# Minibinder swaps against a SUEL-type lectin domain-containing protein

The target, from Astrocoeniina: MRAPWELRFICWCLSWLFTAFGFPFESNLTEWVRQANATALGCEGHMLTLSCAGQEEGLKINSAFWGRNDLKTCIPDKPREQMKMCSPVEPLYAVKKLRHVCEGQPTCGFPVSDAFFEKPLCPGVSKFLKVVYDCRMMSGMGAK

The 68-residue starting binder: NQEYRNLQQMLRDIQQQYRDYMRQNSGGSSELREKRRQAYQIYKEMVRELREEMREEQQRQQRRRRQQ

Co-folded model of the target and the binder:
């Protein structure tokens, strides 16, 4: 006679909670279907386009950095003069701006510039924008 | 050699920029503390990258001397 714990659902429940659908941590597949977080990079002075694979998906902006926090991204013509520290004045401004302009849309293109962010930042510094985003089905985004 | 001196000057410039930023944003408010905390993280990462590049340049110079 096998031990009663082999007939218990402890391992089976853990297996079914996490693996029964092939997706860990799922509660609503249609609402929370998402790709792994994507990262986009835009150098100052260039266009950046964020896109979801399907027109039924909408952009969700998770984080954004507008400034310069390294010496290897978007290397400018005059590195000594243009690769300086640039910390955003308001840390969440870039993500708030991108949410206002892009969230819920299947694609979103914009110039990476002080003009787009409506605030001058670190004059003379070669800045860049890093965006972390994912895509969600429009029903979940449109419920606002 | 010239590349190493350029990297050294970039390090001095970043250090001075950081000191100036901290002086300009001194104060006890939560907003100023958050600004200084973020700037410190950026500063640390940039200095780390720059010192790594300086070490790599020094190793390149050592390899050239061994080949001569």
């Amino acid at each position: 006679m096998r031990a009663p714990w082999e007939l218990r659902f402890i391992c089976w429940c853990l297996s079914w909670l996490f693996t029964a659908f092939g997706f860990p941590f799922e509660s609503n597949l249609t609402e929370w279907v998402r790709q792994a977080n994507a990262t986009a990079l835009g150098c100052e002075g260039h266009m950046l386009t964020l896109s979801c694979a399907g027109q039924e998906e909408g952009l969700k902006i998770n984080s954004a950095f507008w400034g310069r926090n390294d010496l290897k991204t978007c290397i400018p013509d005059k590195p000594r003069e243009q690769m300086k520290m640039c910390s955003p004045v308001e840390p969440l401004y870039a993500v708030k701006k991108l949410r206002h302009v892009c969230e819920g849309q299947p694609t979103c293109g914009f110039p990476v510039s002080d003009a787009f962010f409506e605030k001058p930042l670190c004059p003379g510094v070669s800045k860049f924008l890093k965006v972390v985003y994912d895509c969600r089905m429009m029903s979940g985004m449109g419920a606002k | 050699n010239q590349e190493y001196r350029n990297l050294q000057q970039m390090l001095r410039d970043i250090q001075q920029q950081y000191r100036d930023y901290m002086r300009q944003n001194s104060g006890g408010s939560s907003e100023l503390r958050e600004k200084r905390r973020q700037a410190y993280q950026i500063y640390k990462e940039m200095v780390r990258e720059l010192r790594e590049e300086m070490r790599e340049e020094q190793q390149r110079q050592q390899r050239r001397r061994r080949q001569q």

The site was mostly loop, spanning target R68–K72 and M83–P91, with F65 on a strand and P79 and R80 in a helix. The binder's first helix lay against target L71, R80, K84 and M85, while its second reached F65, N69–L71, K84, M85, S87 and P91.

All structures and effects came from computation, not experiment. Each candidate was built from and compared with the best design up to then, called the parent sequence.

## 1. E49Y

With E49Y, predicted affinity fell sharply. In the parent sequence, this second-helix glutamate lay against target D70 and hydrogen-bonded to the backbone of target L71. Tyrosine removed a clash of negative charges, yet the candidate could not be placed reliably, perhaps because the ring was too bulky. The swap was dropped.

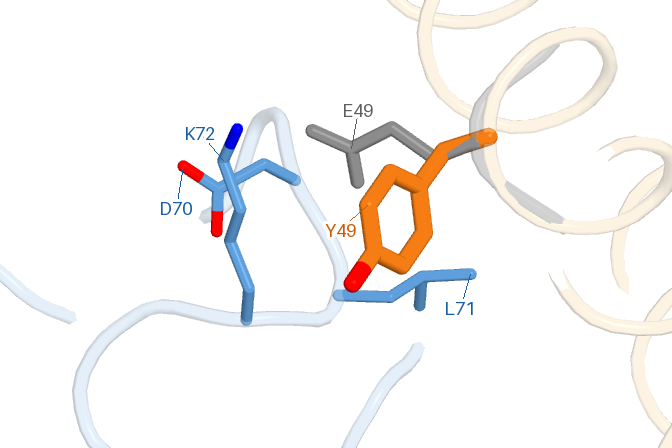
E49Y overlaid on the earlier pose near target D70, L71 and K72, with the old side chain gray, the new one orange and target residues blue. These views use one predicted model apiece and draw its polar contacts as dashes; the text counts only contacts that most of the models share.

## 2. Y21M and K35R

Together, Y21M and K35R were likely beneficial for binding. On the second helix, K35 had only grazed target V89, whereas arginine hydrogen-bonded to its backbone, plausibly thanks to its longer reach. Position 21, on the first helix, stayed marginal, and binder Y18 lost its packing on target M85. Neither swap was tested alone, and both were kept.

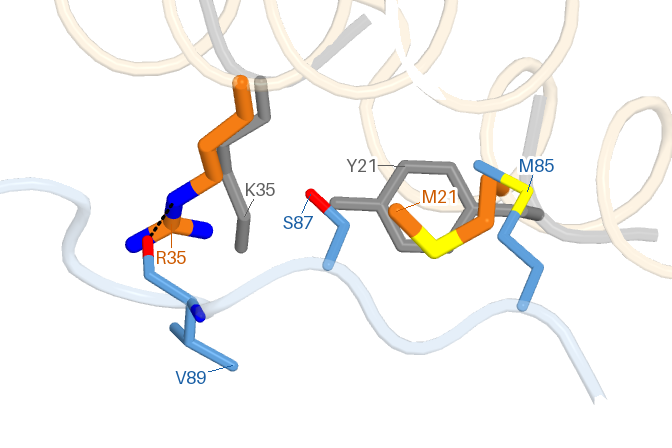
K35R and Y21M with target M85, S87 and V89.

## 3. Q38N and E49Q

The Q38N/E49Q candidate looked like an improvement in the model. Glutamine 49 preserved the hydrogen bond to target L71, added packing on K72 and no longer set a negative charge beside D70. The shorter N38 largely withdrew from target P91, while binder M46 gained target R68. Charge relief was a plausible but unisolated cause. Both swaps entered the parent sequence.

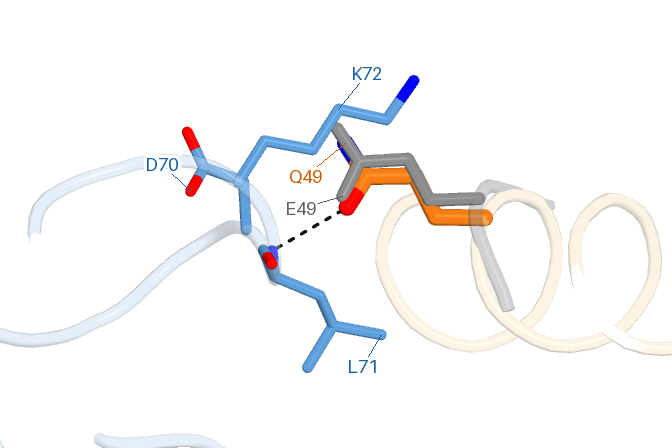
E49Q beside target D70, L71 and K72.

## 4. R35E and M46F

With R35E and M46F, the modelled complex seemed far more loosely bound. Glutamate 35 could not donate arginine's hydrogen bond to target V89. Phenylalanine 46 retained methionine's contacts with target R68–L71 and M85 and added K84, though a rigid ring may have fitted this loop surface less well. Either swap could have been responsible, and neither was kept.

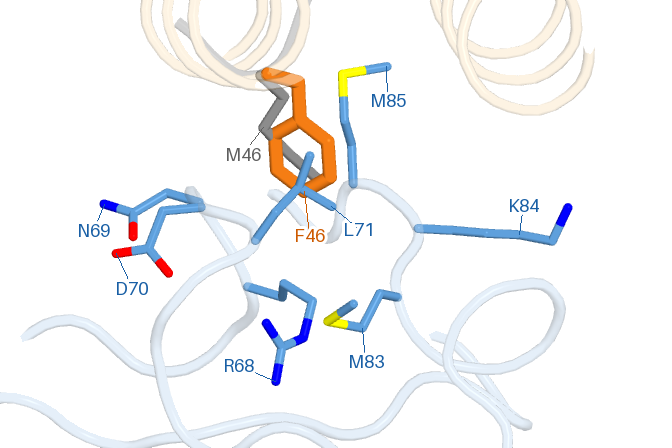
M46F among target R68–L71 and M83–M85.

## 5. A39M

The bottom line on A39M was essentially unchanged predicted binding. Like alanine, methionine at this second-helix position only brushed target M85 and S87, so extra length apparently bought little. Elsewhere, binder I14 and Y18 gained packing while M46 lost some. The parent sequence stood.

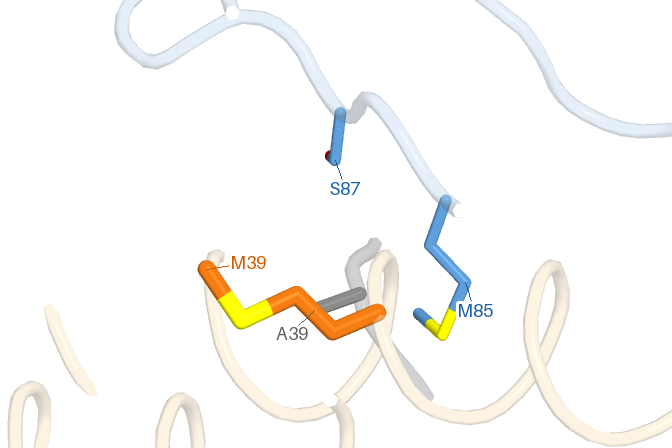
A39M near target M85 and S87.

## 6. M10I

M10I gave a much worse predicted binder. The first-helix methionine had packed against target R80 and M83, but isoleucine reached only R80. Its shorter, branched shape probably suited the spot poorly, and a new contact between binder I14 and target L71 did not compensate. M10 stayed.

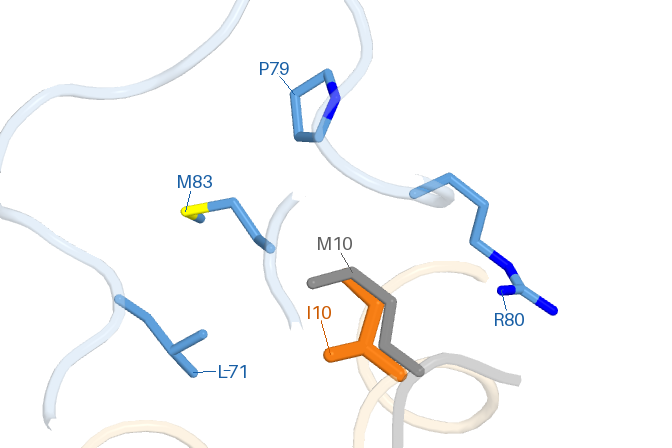
M10I with target L71, P79, R80 and M83.

## 7. A39Y

With A39Y, computed affinity rose. Where alanine had hardly reached, tyrosine packed against target M85 and S87 and hydrogen-bonded to the S87 backbone. A broad ring with a polar tip seemed to supply what methionine had not. Although binder M10 lost target M83 and binder I42 lost target F65, this became the parent sequence.

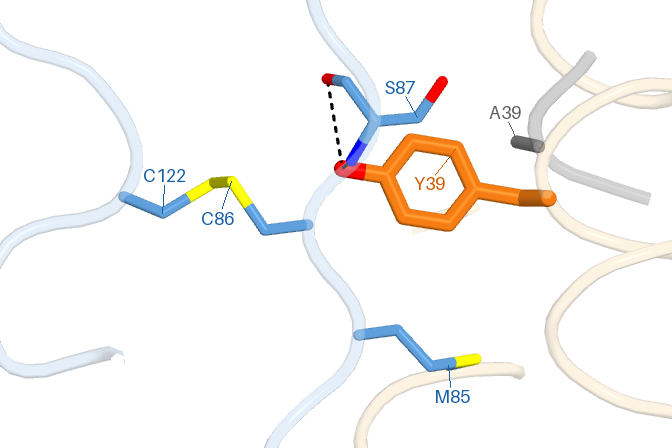
A39Y with target M85, C86, S87 and C122.

## 8. Q17L and I42T

Q17L with I42T was likely very detrimental to binding, and no dependable pose emerged. Leucine could not reproduce the hydrogen bond from Q17, on the first helix, to the target M85 backbone. Threonine offered less nonpolar surface where I42, on the second, had met target N69, M85 and S87. Either loss might have mattered, and both swaps were discarded.

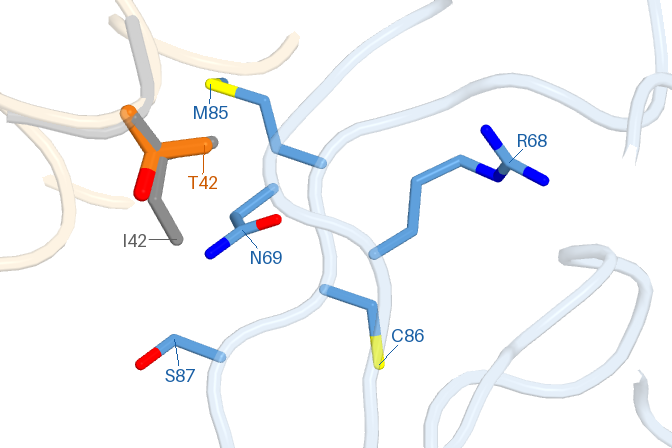
I42T overlaid on the earlier pose near target R68, N69 and M85–S87.

## 9. N6L, I42L and M46E

The N6L/I42L/M46E candidate looked like a large step backward in the prediction, with no trustworthy placement. Binder N6 had lacked a steady contact, and leucine reshaped the packing side chain at 42. Glutamate 46 would have brought negative charge near target D70 and the nonpolar L71 and M85, making it a natural but unproven suspect. None was kept.

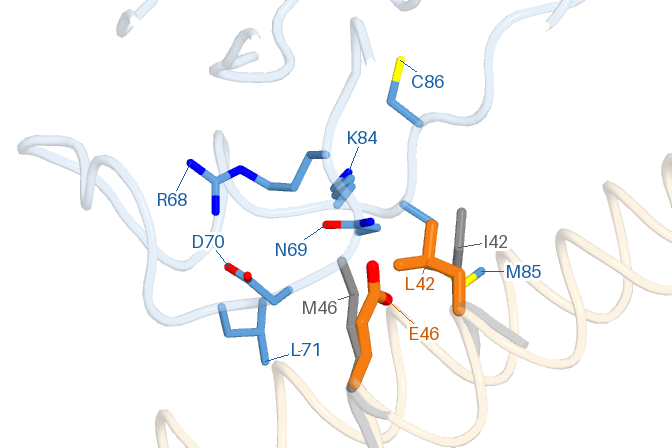
M46E and I42L overlaid on the earlier pose near target R68–L71 and K84–C86.

## 10. M10F

With M10F, the complex was predicted to be far more loosely bound, and its arrangement was uncertain. Methionine had rested on target R80. Since isoleucine had also fared badly, the position seemed to need a slender, flexible chain rather than hydrophobicity alone. The swap was rejected.

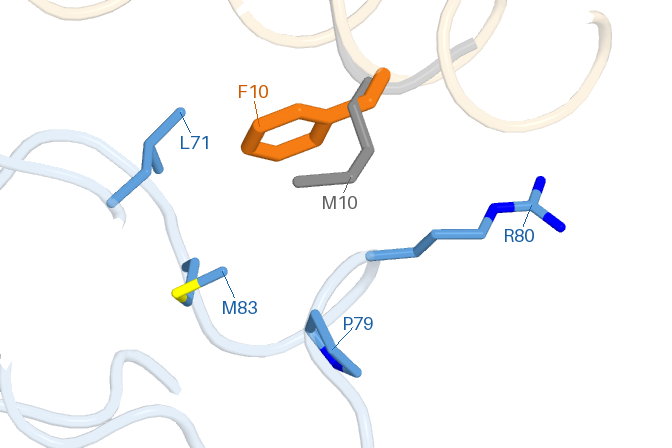
M10F overlaid on the earlier pose near target L71, P79, R80 and M83.

## 11. R35K and Y39R

For R35K with Y39R, the bottom line was much poorer predicted binding, without a reliable pose. R35 by then only skimmed target V89, and lysine had been there at the start. That pointed tentatively to Y39R, which replaced the ring on target M85 and S87 with a flexible, charged chain. Neither advanced.

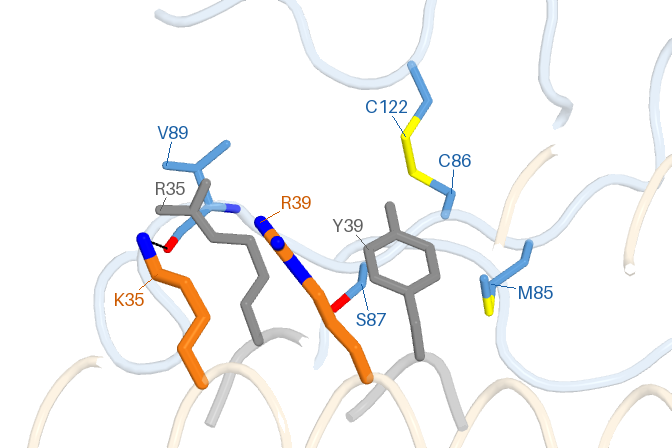
Y39R and R35K with target M85–S87, V89 and C122.

## 12. M10F and M46V

M10F with M46V made a far worse binder in the model, which could not place it with confidence. Valine was probably too short to span target R68–L71, K84 and M85 as methionine had. However, M10F alone had done similar damage, so little could be learned about valine. Both were dropped.

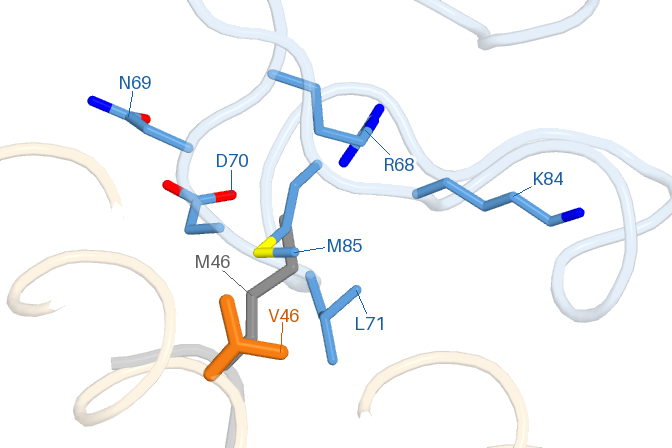
M46V overlaid on the earlier pose near target R68–L71, K84 and M85.

## 13. L50Y

With L50Y, expected affinity dropped steeply. Tyrosine kept the second-helix leucine's packing on target L71 and even added a hydrogen bond to the target M83 backbone. Binder Q17 and Q49 lost contact with target K84 and K72, respectively, hinting that the ring shifted the fit, but the contacts did not fully explain so large a drop. L50 remained.

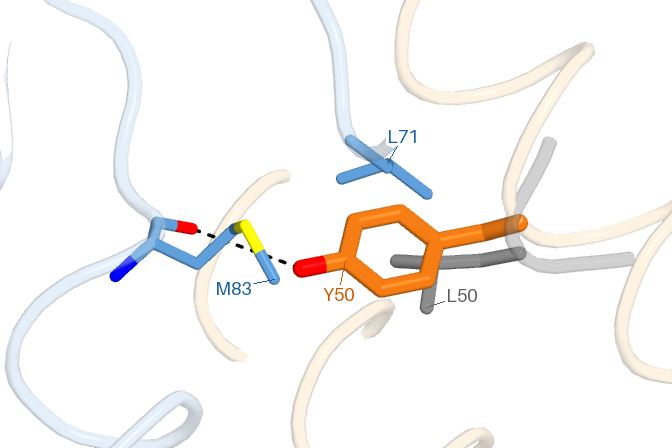
L50Y beside target L71 and M83.

## 14. N6R, Q17E and I42L

N6R, Q17E and I42L together were likely very harmful to binding, and the pose was unresolved. Glutamate 17 lacked the amide donor that suited the target M85 backbone, arginine 6 may have been repelled by target R80, and leucine again altered the shape at 42. These effects could not be separated, and the parent sequence stood.

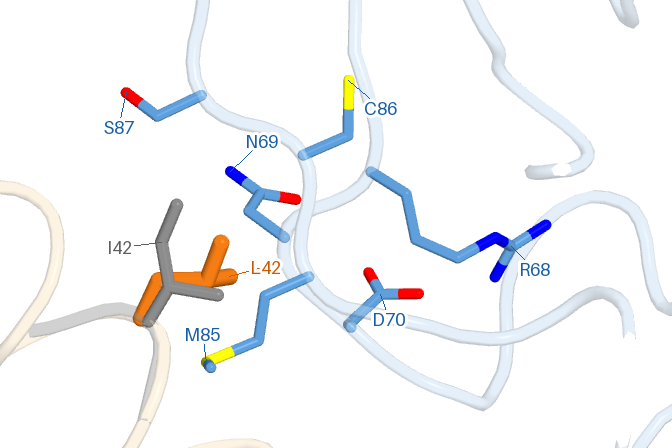
I42L overlaid on the earlier pose near target R68–D70 and M85–S87.

## 15. I42F

The I42F candidate looked like a major setback computationally, yielding no credible pose. Isoleucine had sat against target N69, M85 and S87, where a ring may not have fitted. Along with the threonine and leucine candidates, this suggested a need for isoleucine's particular shape, which was retained.

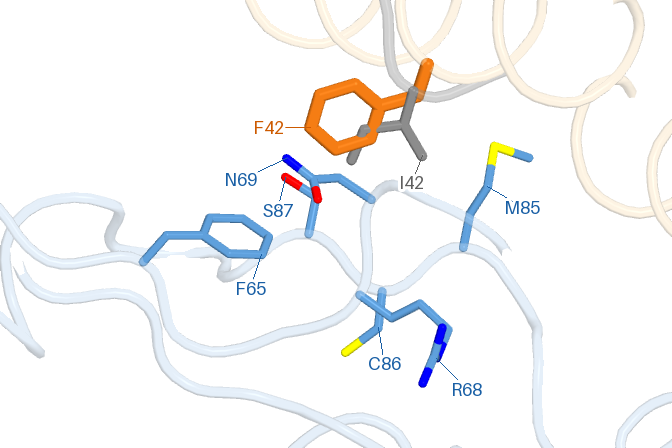
I42F with target F65, R68, N69 and M85–S87.

## 16. M46F and Q49I

With M46F and Q49I, the modelled complex seemed more loosely bound. Phenylalanine touched the same target residues as methionine. Isoleucine 49 packed on target L71 and K72 but gave up the L71 backbone hydrogen bond and the D70 contact, while binder I42 lost target S87. The missing bond may have contributed, though M46F had also featured in an earlier decline. Neither was kept.

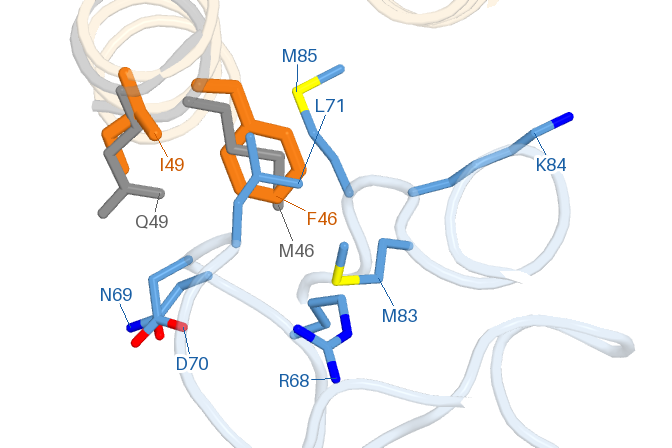
M46F and Q49I with target R68–L71 and M83–M85.

## 17. I14M, M21Y and N38R

The bottom line on I14M, M21Y and N38R was improved predicted binding. On the first helix, methionine 14 bridged target L71 and M85, where isoleucine had met only M85, and the restored Y21 made no steady contact. Arginine 38 packed on target P91, which asparagine had only grazed. Binder I42 regained target F65, while Q17 and M46 lost target K84, and Y39 lost its hydrogen bond. Longer reach at 14 and 38 may have helped, but no swap was isolated. All three were kept.

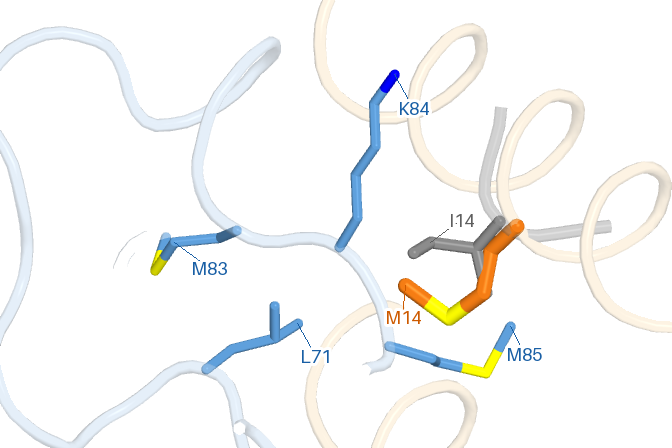
I14M with target L71 and M83–M85.

## The resulting design and what the target wants

Candidate 17 was the best overall, with a confidently modelled interface and far better predicted binding than the start. It carried I14M, K35R, Q38R, A39Y and E49Q.

Final sequence: NQEYRNLQQMLRDMQQQYRDYMRQNSGGSSELRERRRRYYQIYKEMVRQLREEMREEQQRQQRRRRQQ

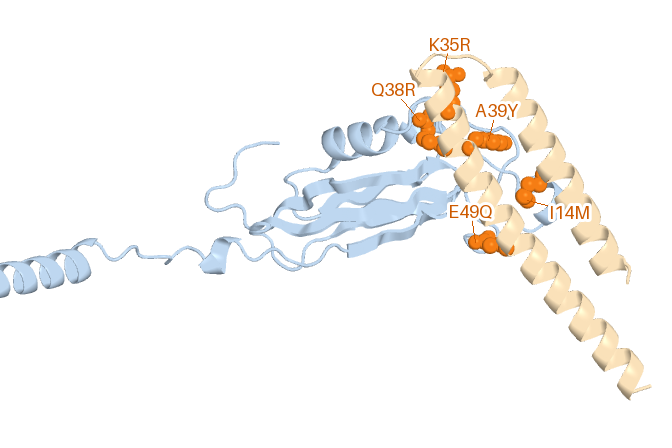
The final complex, with the target pale blue, the binder pale orange and side chains that differ from the start as orange spheres.

The predictions favored nonpolar packing around target L71 and M85, supplied by binder M14, Y39, I42, M46 and L50, with flexible M10 against target R80. Single swaps gave the clearest support for methionine at 10, tyrosine at 39, isoleucine at 42 and leucine at 50. Neutral amides at 17 and 49 appeared to suit the exposed backbone of target M85 and L71. Those preferences rested mainly on combined swaps, as did methionine at 14 and 46 and arginine at 35 and 38.

The predictions argued against rings at 10, 42, 49 and 50 and against isoleucine at 10. More tentatively, they disfavored negative charge near target D70, arginine at 39, replacing M46, and losing either amide's backbone hydrogen bond.